The target was a hemerythrin-like domain-containing protein from Rhodospirillales: MPVLQWDDGLNVGVGFMDADHVVAAEQINGLADAADAAQRASLLAAFIDHCRHHFAREEGLMEKTGFFALGCHRGEHQRVLSELADVQAKLAAGESVDSYFRDDLPNWLMIHRNTMDAITAEFARSAGYTE

The starting binder was a nanobody, numbered sequentially along its chain: QWQLVESGGGLVQAGGSLRLSCTASGFTFIIDYQGWYRQTAGNEREWVAFIQYDGKTKYADSVKGRFTISRDNAKNTVYLQMNSLKPEDTAVYYCAAFVVIRGRFYAFFQYWGQGTPVTVSS

Backbone model:
């Protein structure tokens, strides 16, 4: 059973954000179900790379539209990337990280999407963004 | 239980002024940002102006130089002074409050007033 199930009701209404969130959810499910540490390490590197590109696009949107809470949203992006780097090091050292990928990370994506991303998308549309 | 109550809307001639008020009550935490949106029928809400808890302000380009947002902490009220009004400013104006919750993850919550109509006649 996947730890995340994505459907259109979870979209925030900005095309690239919605597309990137679908990919992120699939990657988190793969991380949760990884067969061994080597597979999980490979999937984690790909997920971190996806996050960097996704966050850069979101932060660009926030800059372009003048989102009033850009600093707070960018700060959360920086926090989760630092957390992912810490988990990556733990995985490489052979430490158990299973609960992080089965519980912590899926919960983070849902809360981040439901609150910060949804409000960012709504503000962007209110500032005239149409994509 | 929280409330955001707007007042001050109405009918005004082009070139005139109105002052909108938004009084917040019942919030159990600090409101990090307060501001105004506006909406015309059939369109998305358009942001207008925001004031941050520390007093910093931002304005949409369409209202810069004409509208001023301010806060009276003693009355827990945010004001939008709208000068040099144009027919294009006709809309329902909504007060909004944004709260940042700082826990294991940071999160935003957004709260809306009921809206106050403004009509600017030519």
């Amino acid at each position: 059973m996947p730890v995340l199930q994505w459907d259109d009701g979870l979209n925030v209404g900005v095309g690239f954000m919605d597309a990137d969130h679908v990919v992120a959810a699939e990657q988190i499910n793969g991380l949760a179900d990884a067969a061994d540490a080597a597979q999980r390490a490979s999937l984690l590197a790909a997920f971190i790379d996806h996050c960097r590109h996704h966050f850069a696009r979101e932060e660009g949107l926030m800059e372009k539209t003048g989102f009033f809470a850009l600093g707070c949203h960018r700060g959360e992006h920086q926090r989760v990337l630092s957390e992912l780097a810490d988990v990556q090091a733990k995985l490489a050292a052979g430490e158990s990280v299973d609960s992080y990928f089965r519980d912590d990370l899926p919960n983070w994506l849902m809360i981040h999407r439901n609150t910060m991303d949804a409000i960012t998308a709504e503000f962007a549309r209110s500032a005239g963004y149409t994509e | 239980q929280w409330q955001l109550v707007e007042s001050g809307g109405g009918l005004v001639q082009a070139g005139g002024s109105l002052r909108l008020s938004c009084t917040a009550s019942g919030f159990t935490f600090i409101i990090d940002y307060q501001g105004w949106y506006r909406q015309t029928a059939g369109n998305e809400r358009e942001w207008v102006a925001f004031i941050q808890y520390d007093g910093k302000t931002k304005y949409a380009d369409s209202v810069k130089g004409r509208f001023t947002i301010s806060r009276d902490n003693a009355k827990n009220t945010v004001y939008l002074q709208m000068n040099s009004l144009k027919p294009e400013d006709t809309a329902v104006y909504y007060c909004a409050a944004f709260v940042v919750i700082r826990g294991r993850f940071y999160a935003f919550f957004q709260y809306w007033g009921q809206g106050t109509p403004v009509t600017v006649s030519s």

All structures and binding effects described here were model predictions, and experiments might show otherwise.

The first trial made p.Lys58Glu in the binder's CDR2, where lysine hydrogen-bonded to the backbone of target Gly66. The variant was predicted to keep about the same affinity, and the starting design remained the parent, the best design so far. Glutamate found no steady partner, suggesting that the hydrogen bond contributed little.

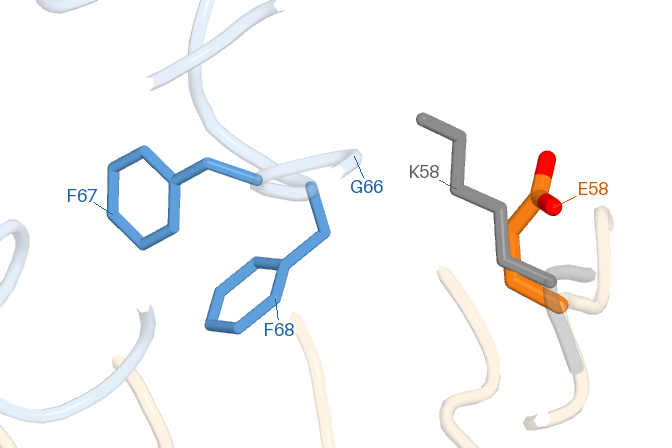
The p.Lys58Glu edit, with the old side chain gray, the new one orange, and target Gly66, Phe67 and Phe68 blue. Only one of the repeated predictions is pictured each time, with dashes for its possible hydrogen bonds; the discussion ignores those that don't recur across predictions.

Trial 2 made p.Tyr33Asp in CDR1, replacing a ring that lay against target Phe68 and Ala69. This was predicted to reduce affinity greatly, and the parent stayed. No reliable pose emerged; a small, charged side chain probably suited this nonpolar patch poorly.

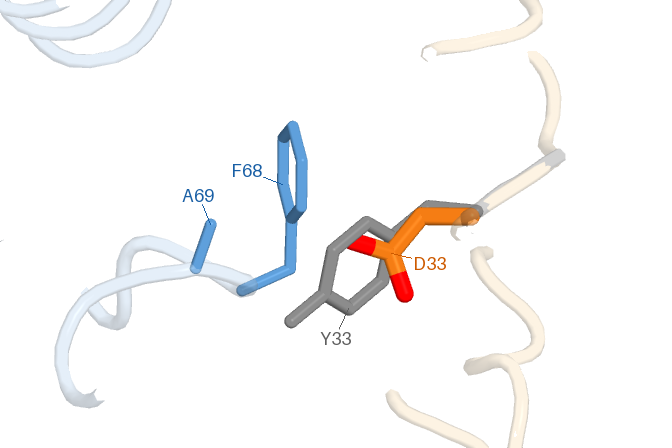
The p.Tyr33Asp edit laid onto the parent's pose, beside target Phe68 and Ala69.

Trial 3 made p.Tyr106Leu in CDR3, where tyrosine touched target Glu76 and Met116. For predicted binding, the edit was beneficial, and the variant became the parent. Leucine kept both contacts and added target Cys72. Nearby, binder Phe105 reached target Asp104 and Asn107, although binder Arg104 approached the like charge of target Arg79. The smaller side chain may have let the loop settle more closely.

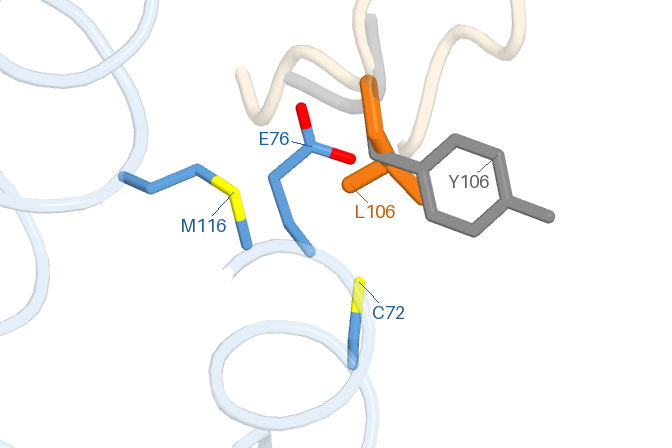
The p.Tyr106Leu edit with target Cys72, Glu76 and Met116.

Trial 4 paired p.Leu106Ile with p.Phe108Arg in CDR3. Leucine had the contacts just described, while phenylalanine nestled among target Phe67, Phe68, Ala69, Met116 and Ile119, its backbone hydrogen-bonded to Thr115. The pair produced much looser computed binding and was dropped. The variant could not be placed reliably. Burying arginine among nonpolar groups was a plausible cause, though isoleucine may have contributed.

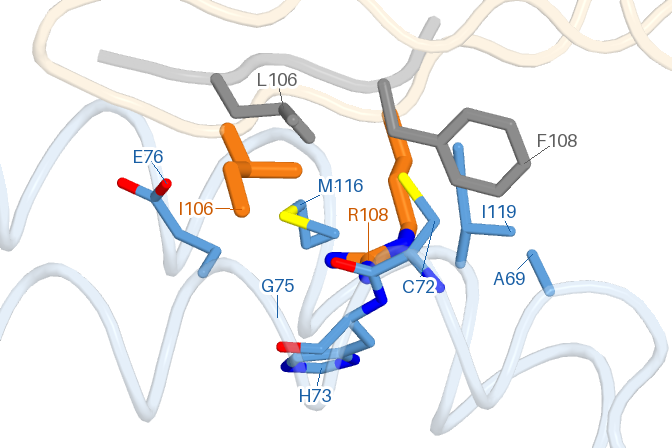
The p.Phe108Arg and p.Leu106Ile edits on the parent's pose, near target Ala69, Cys72, Glu76, Met116 and Ile119.

Trial 5 combined p.Tyr33Asn, opposite target Phe68 and Ala69, with p.Arg104Lys, whose CDR3 arginine formed salt bridges to target Glu83 and Asp104. The variant lost much predicted affinity and was discarded. Asparagine retained only Phe68, and lysine only Asp104. In the binder's framework, Tyr37 lost its contact with target Ser126, and Trp47 its backbone hydrogen bond to that residue. Removing the ring may have unsettled the wider interface, but neither edit was tested alone.

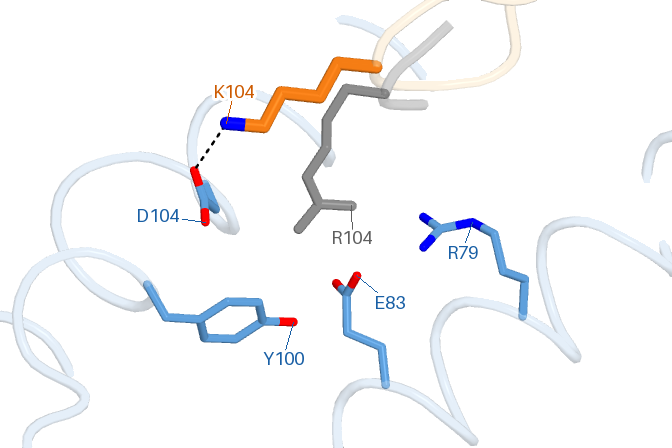
The p.Arg104Lys edit with target Arg79, Glu83 and Asp104.

Trial 6 made p.Arg104Pro and p.Leu106Ile, replacing the salt-bridging arginine and the leucine against target Cys72, Glu76 and Met116. Together they were predicted to reduce affinity, so the parent stood. Proline only grazed target Arg79, while isoleucine lost Cys72 and gained a backbone hydrogen bond to Glu76. Binder Phe105 left target Asp104 and Asn107, and binder Phe108 lost its hydrogen bond to target Thr115. Proline and a beta-branched residue so close together may have constrained the loop unfavorably.

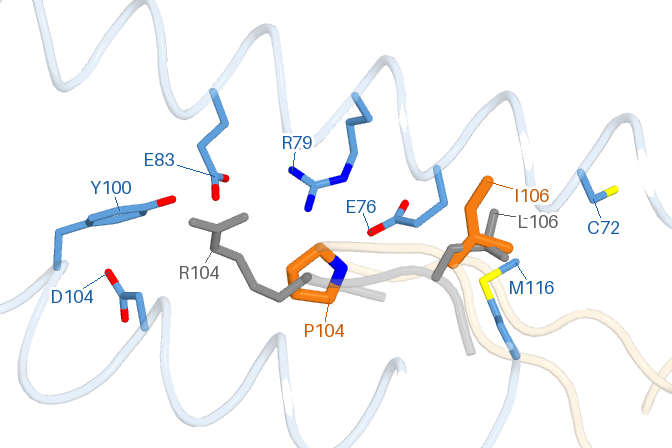
The p.Leu106Ile and p.Arg104Pro edits with target Cys72, Glu76, Arg79 and Met116.

Trial 7 joined p.Lys58Ser, at the hydrogen bond to target Gly66, with p.Phe108Tyr, in the nonpolar site around target Met116 and Ile119. For modelled binding, the pair was strongly detrimental and was set aside. No dependable pose resulted. Since position 58 had tolerated glutamate, suspicion fell on the added hydroxyl at 108.

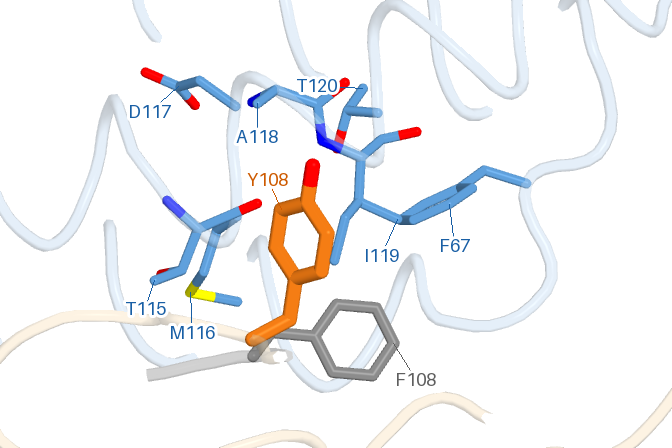
The p.Phe108Tyr edit on the parent's pose, among target Phe67, Thr115, Met116 and Ile119.

Trial 8 made p.Arg104Ile at the salt bridges and p.Phe105Lys, whose CDR3 ring rested on target Asp104, Asn107, Trp108 and Ile111. These edits produced far looser predicted binding and were not kept. The pose was uncertain, but lysine probably substituted poorly for a ring against tryptophan and isoleucine.

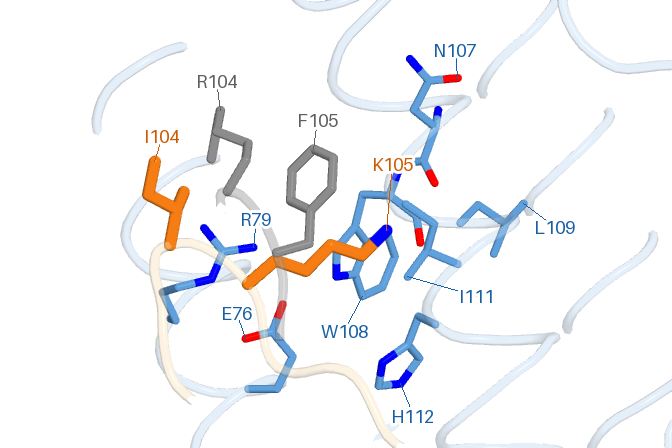
The p.Phe105Lys and p.Arg104Ile edits on the parent's pose, near target Arg79, Asn107, Trp108 and Ile111.

Trial 9 made p.Phe50Leu in CDR2, where the ring met target Phe68 and Phe123. The variant suffered a large loss of computed affinity, leaving the parent in place. It had no trustworthy pose. Because leucine is also hydrophobic, the loss suggested a need for the ring's reach or flat face.

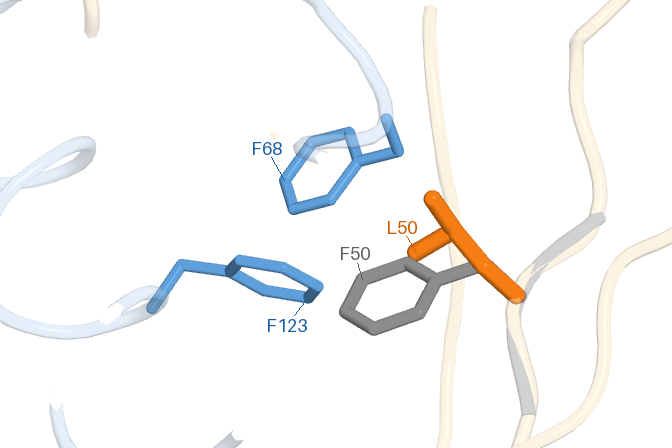
The p.Phe50Leu edit on the parent's pose, beside target Phe68 and Phe123.

Trial 10 paired p.Tyr33Phe, facing target Phe68 and Ala69, with p.Phe109Leu, whose CDR3 ring touched target Thr115. The pair was predicted to enhance affinity, and both edits entered the parent. Phe33 kept tyrosine's contacts, Leu109 merely brushed target Ile119, and binder Leu106 lost target Cys72. These contacts did not explain the gain, which could have come from either edit.

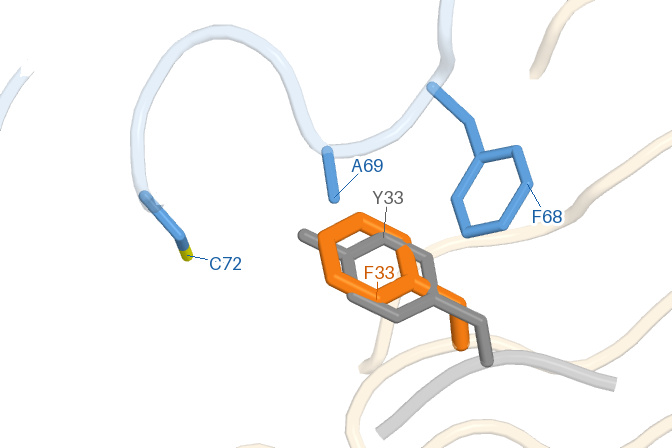
The p.Tyr33Phe edit with target Phe68, Ala69 and Cys72.

Trial 11 added two hydroxyls through p.Phe50Tyr and p.Phe108Tyr. The first ring had touched target Phe68 and Phe123, the second Phe67, Ala69, Cys72, Thr115, Met116 and Ile119. For predicted binding, the combination was highly detrimental and was rejected. Tyr50 lost Phe123, and Tyr108 lost Cys72 while hydrogen-bonding to the backbones of target Ala69 and His73. Binder Trp47 also parted from target Ala127, and binder Arg104 from target Glu83. The new bonds apparently could not repay the disturbed packing and the cost of stripping water from the hydroxyls.

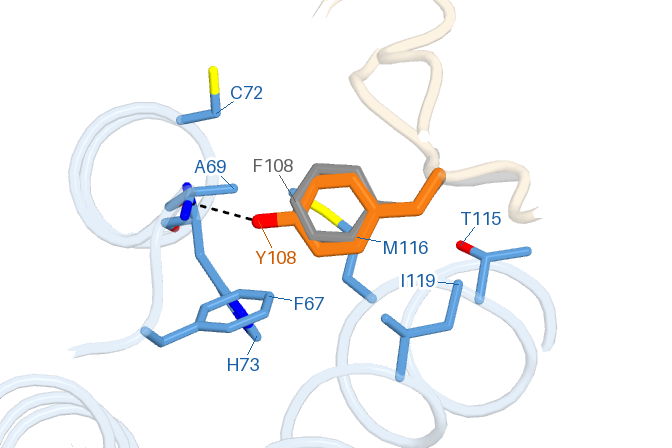
The p.Phe108Tyr edit with target Ala69, His73, Met116 and Ile119.

Trial 12 made p.Phe33Ile and p.Phe108Gln, replacing two rings that both touched target Ala69 and its nonpolar neighbors. They produced much looser modelled binding, and the parent was retained. No pose was reliable, but either the missing ring at 33 or the polar amide at 108 could have been responsible.

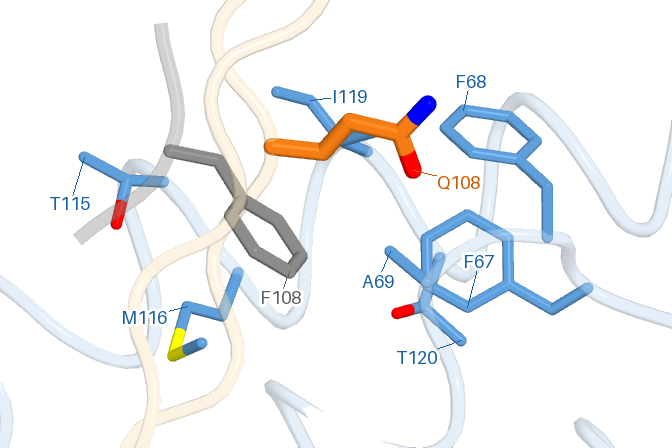
The p.Phe108Gln edit on the parent's pose, near target Phe67, Ala69, Met116 and Ile119.

Trial 13 made p.Phe33Leu alone, opposite target Phe68 and Ala69. The variant lost much of its predicted affinity and was dropped. Leucine held Phe68 but not Ala69, binder Trp47 lost its backbone bond to target Ser126, and binder Arg104 its bridge to target Glu83. Hydrophobicity alone seemed insufficient here; a ring may have helped seat the whole binder.

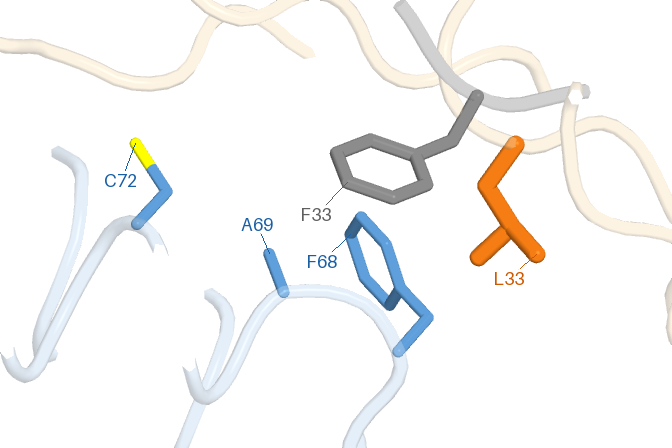
The p.Phe33Leu edit with target Phe68, Ala69 and Cys72.

Trial 14 combined p.Arg104Ile, at the bridges to target Glu83 and Asp104, with p.Phe108Asn, against target Met116 and Ile119. The pair was predicted to reduce affinity sharply and was not adopted. The binder had no convincing placement, consistent with another polar group being unwelcome at 108, although that edit was not isolated.

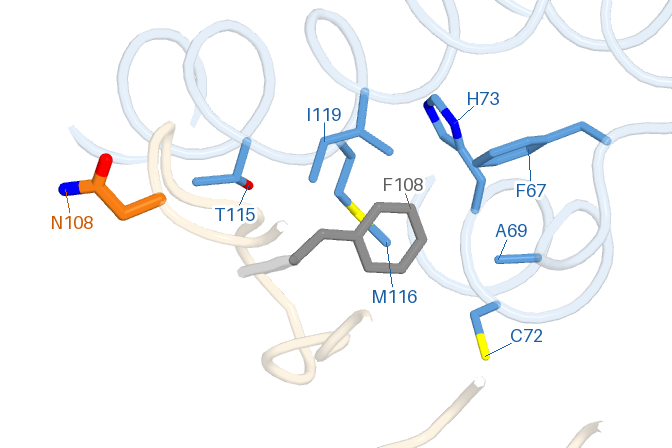
The p.Phe108Asn edit on the parent's pose, among target Phe67, Cys72, Met116 and Ile119.

Trial 15 replaced the same bridging arginine and packed ring through p.Arg104Pro and p.Phe108Leu. For computed binding, the pair was beneficial, and both were kept. Proline again just skimmed target Arg79. Leucine touched less of the target but preserved Met116, Ile119 and the backbone bond to Thr115. Binder Phe105 exchanged target Asn107 for Arg79, and binder Leu106 lost target Met116. The contacts offered no clear explanation, though proline may have steadied a loop that accommodated it better than in trial 6.

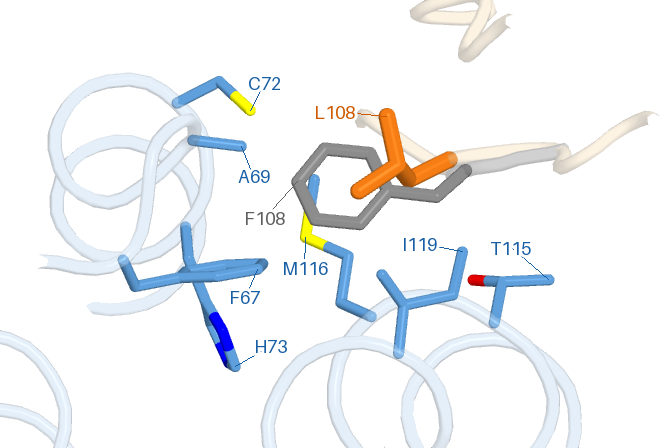
The p.Phe108Leu edit with target Thr115, Met116 and Ile119.

The best design overall carried p.Tyr33Phe, p.Arg104Pro, p.Tyr106Leu, p.Phe108Leu and p.Phe109Leu. It had a confidently modelled interface and was predicted to bind far better than the start. Its sequence was: QWQLVESGGGLVQAGGSLRLSCTASGFTFIIDFQGWYRQTAGNEREWVAFIQYDGKTKYADSVKGRFTISRDNAKNTVYLQMNSLKPEDTAVYYCAAFVVIRGPFLALLQYWGQGTPVTVSS

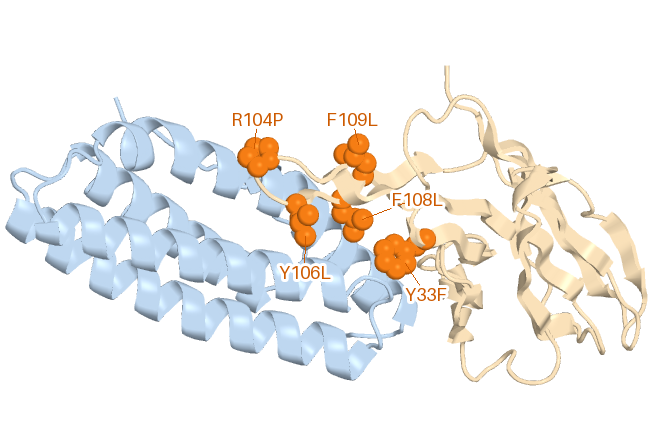
The final complex, with the target pale blue, the binder pale orange, and side chains differing from the start as orange spheres.

Against this target, the predictions favored aromatic rings at binder positions 33 and 50, covering target Phe68, Ala69 and Phe123; leucine sufficed at neither. In CDR3 they favored Leu106 over tyrosine near target Cys72 and Glu76. On the weaker evidence of paired edits, they also favored Phe105 against target Trp108 and Ile111, and leucine or phenylalanine at 108 against target Met116 and Ile119. The unedited framework residues Tyr37 and Trp47 held the region around target Ser126, while the hydrogen bond from binder Lys58 and the salt bridges from binder Arg104 appeared dispensable. The changes to avoid were ring loss at 33 or 50 and, probably, a hydroxyl at 50, lysine at 105, isoleucine at 106, and polar or charged side chains at 108.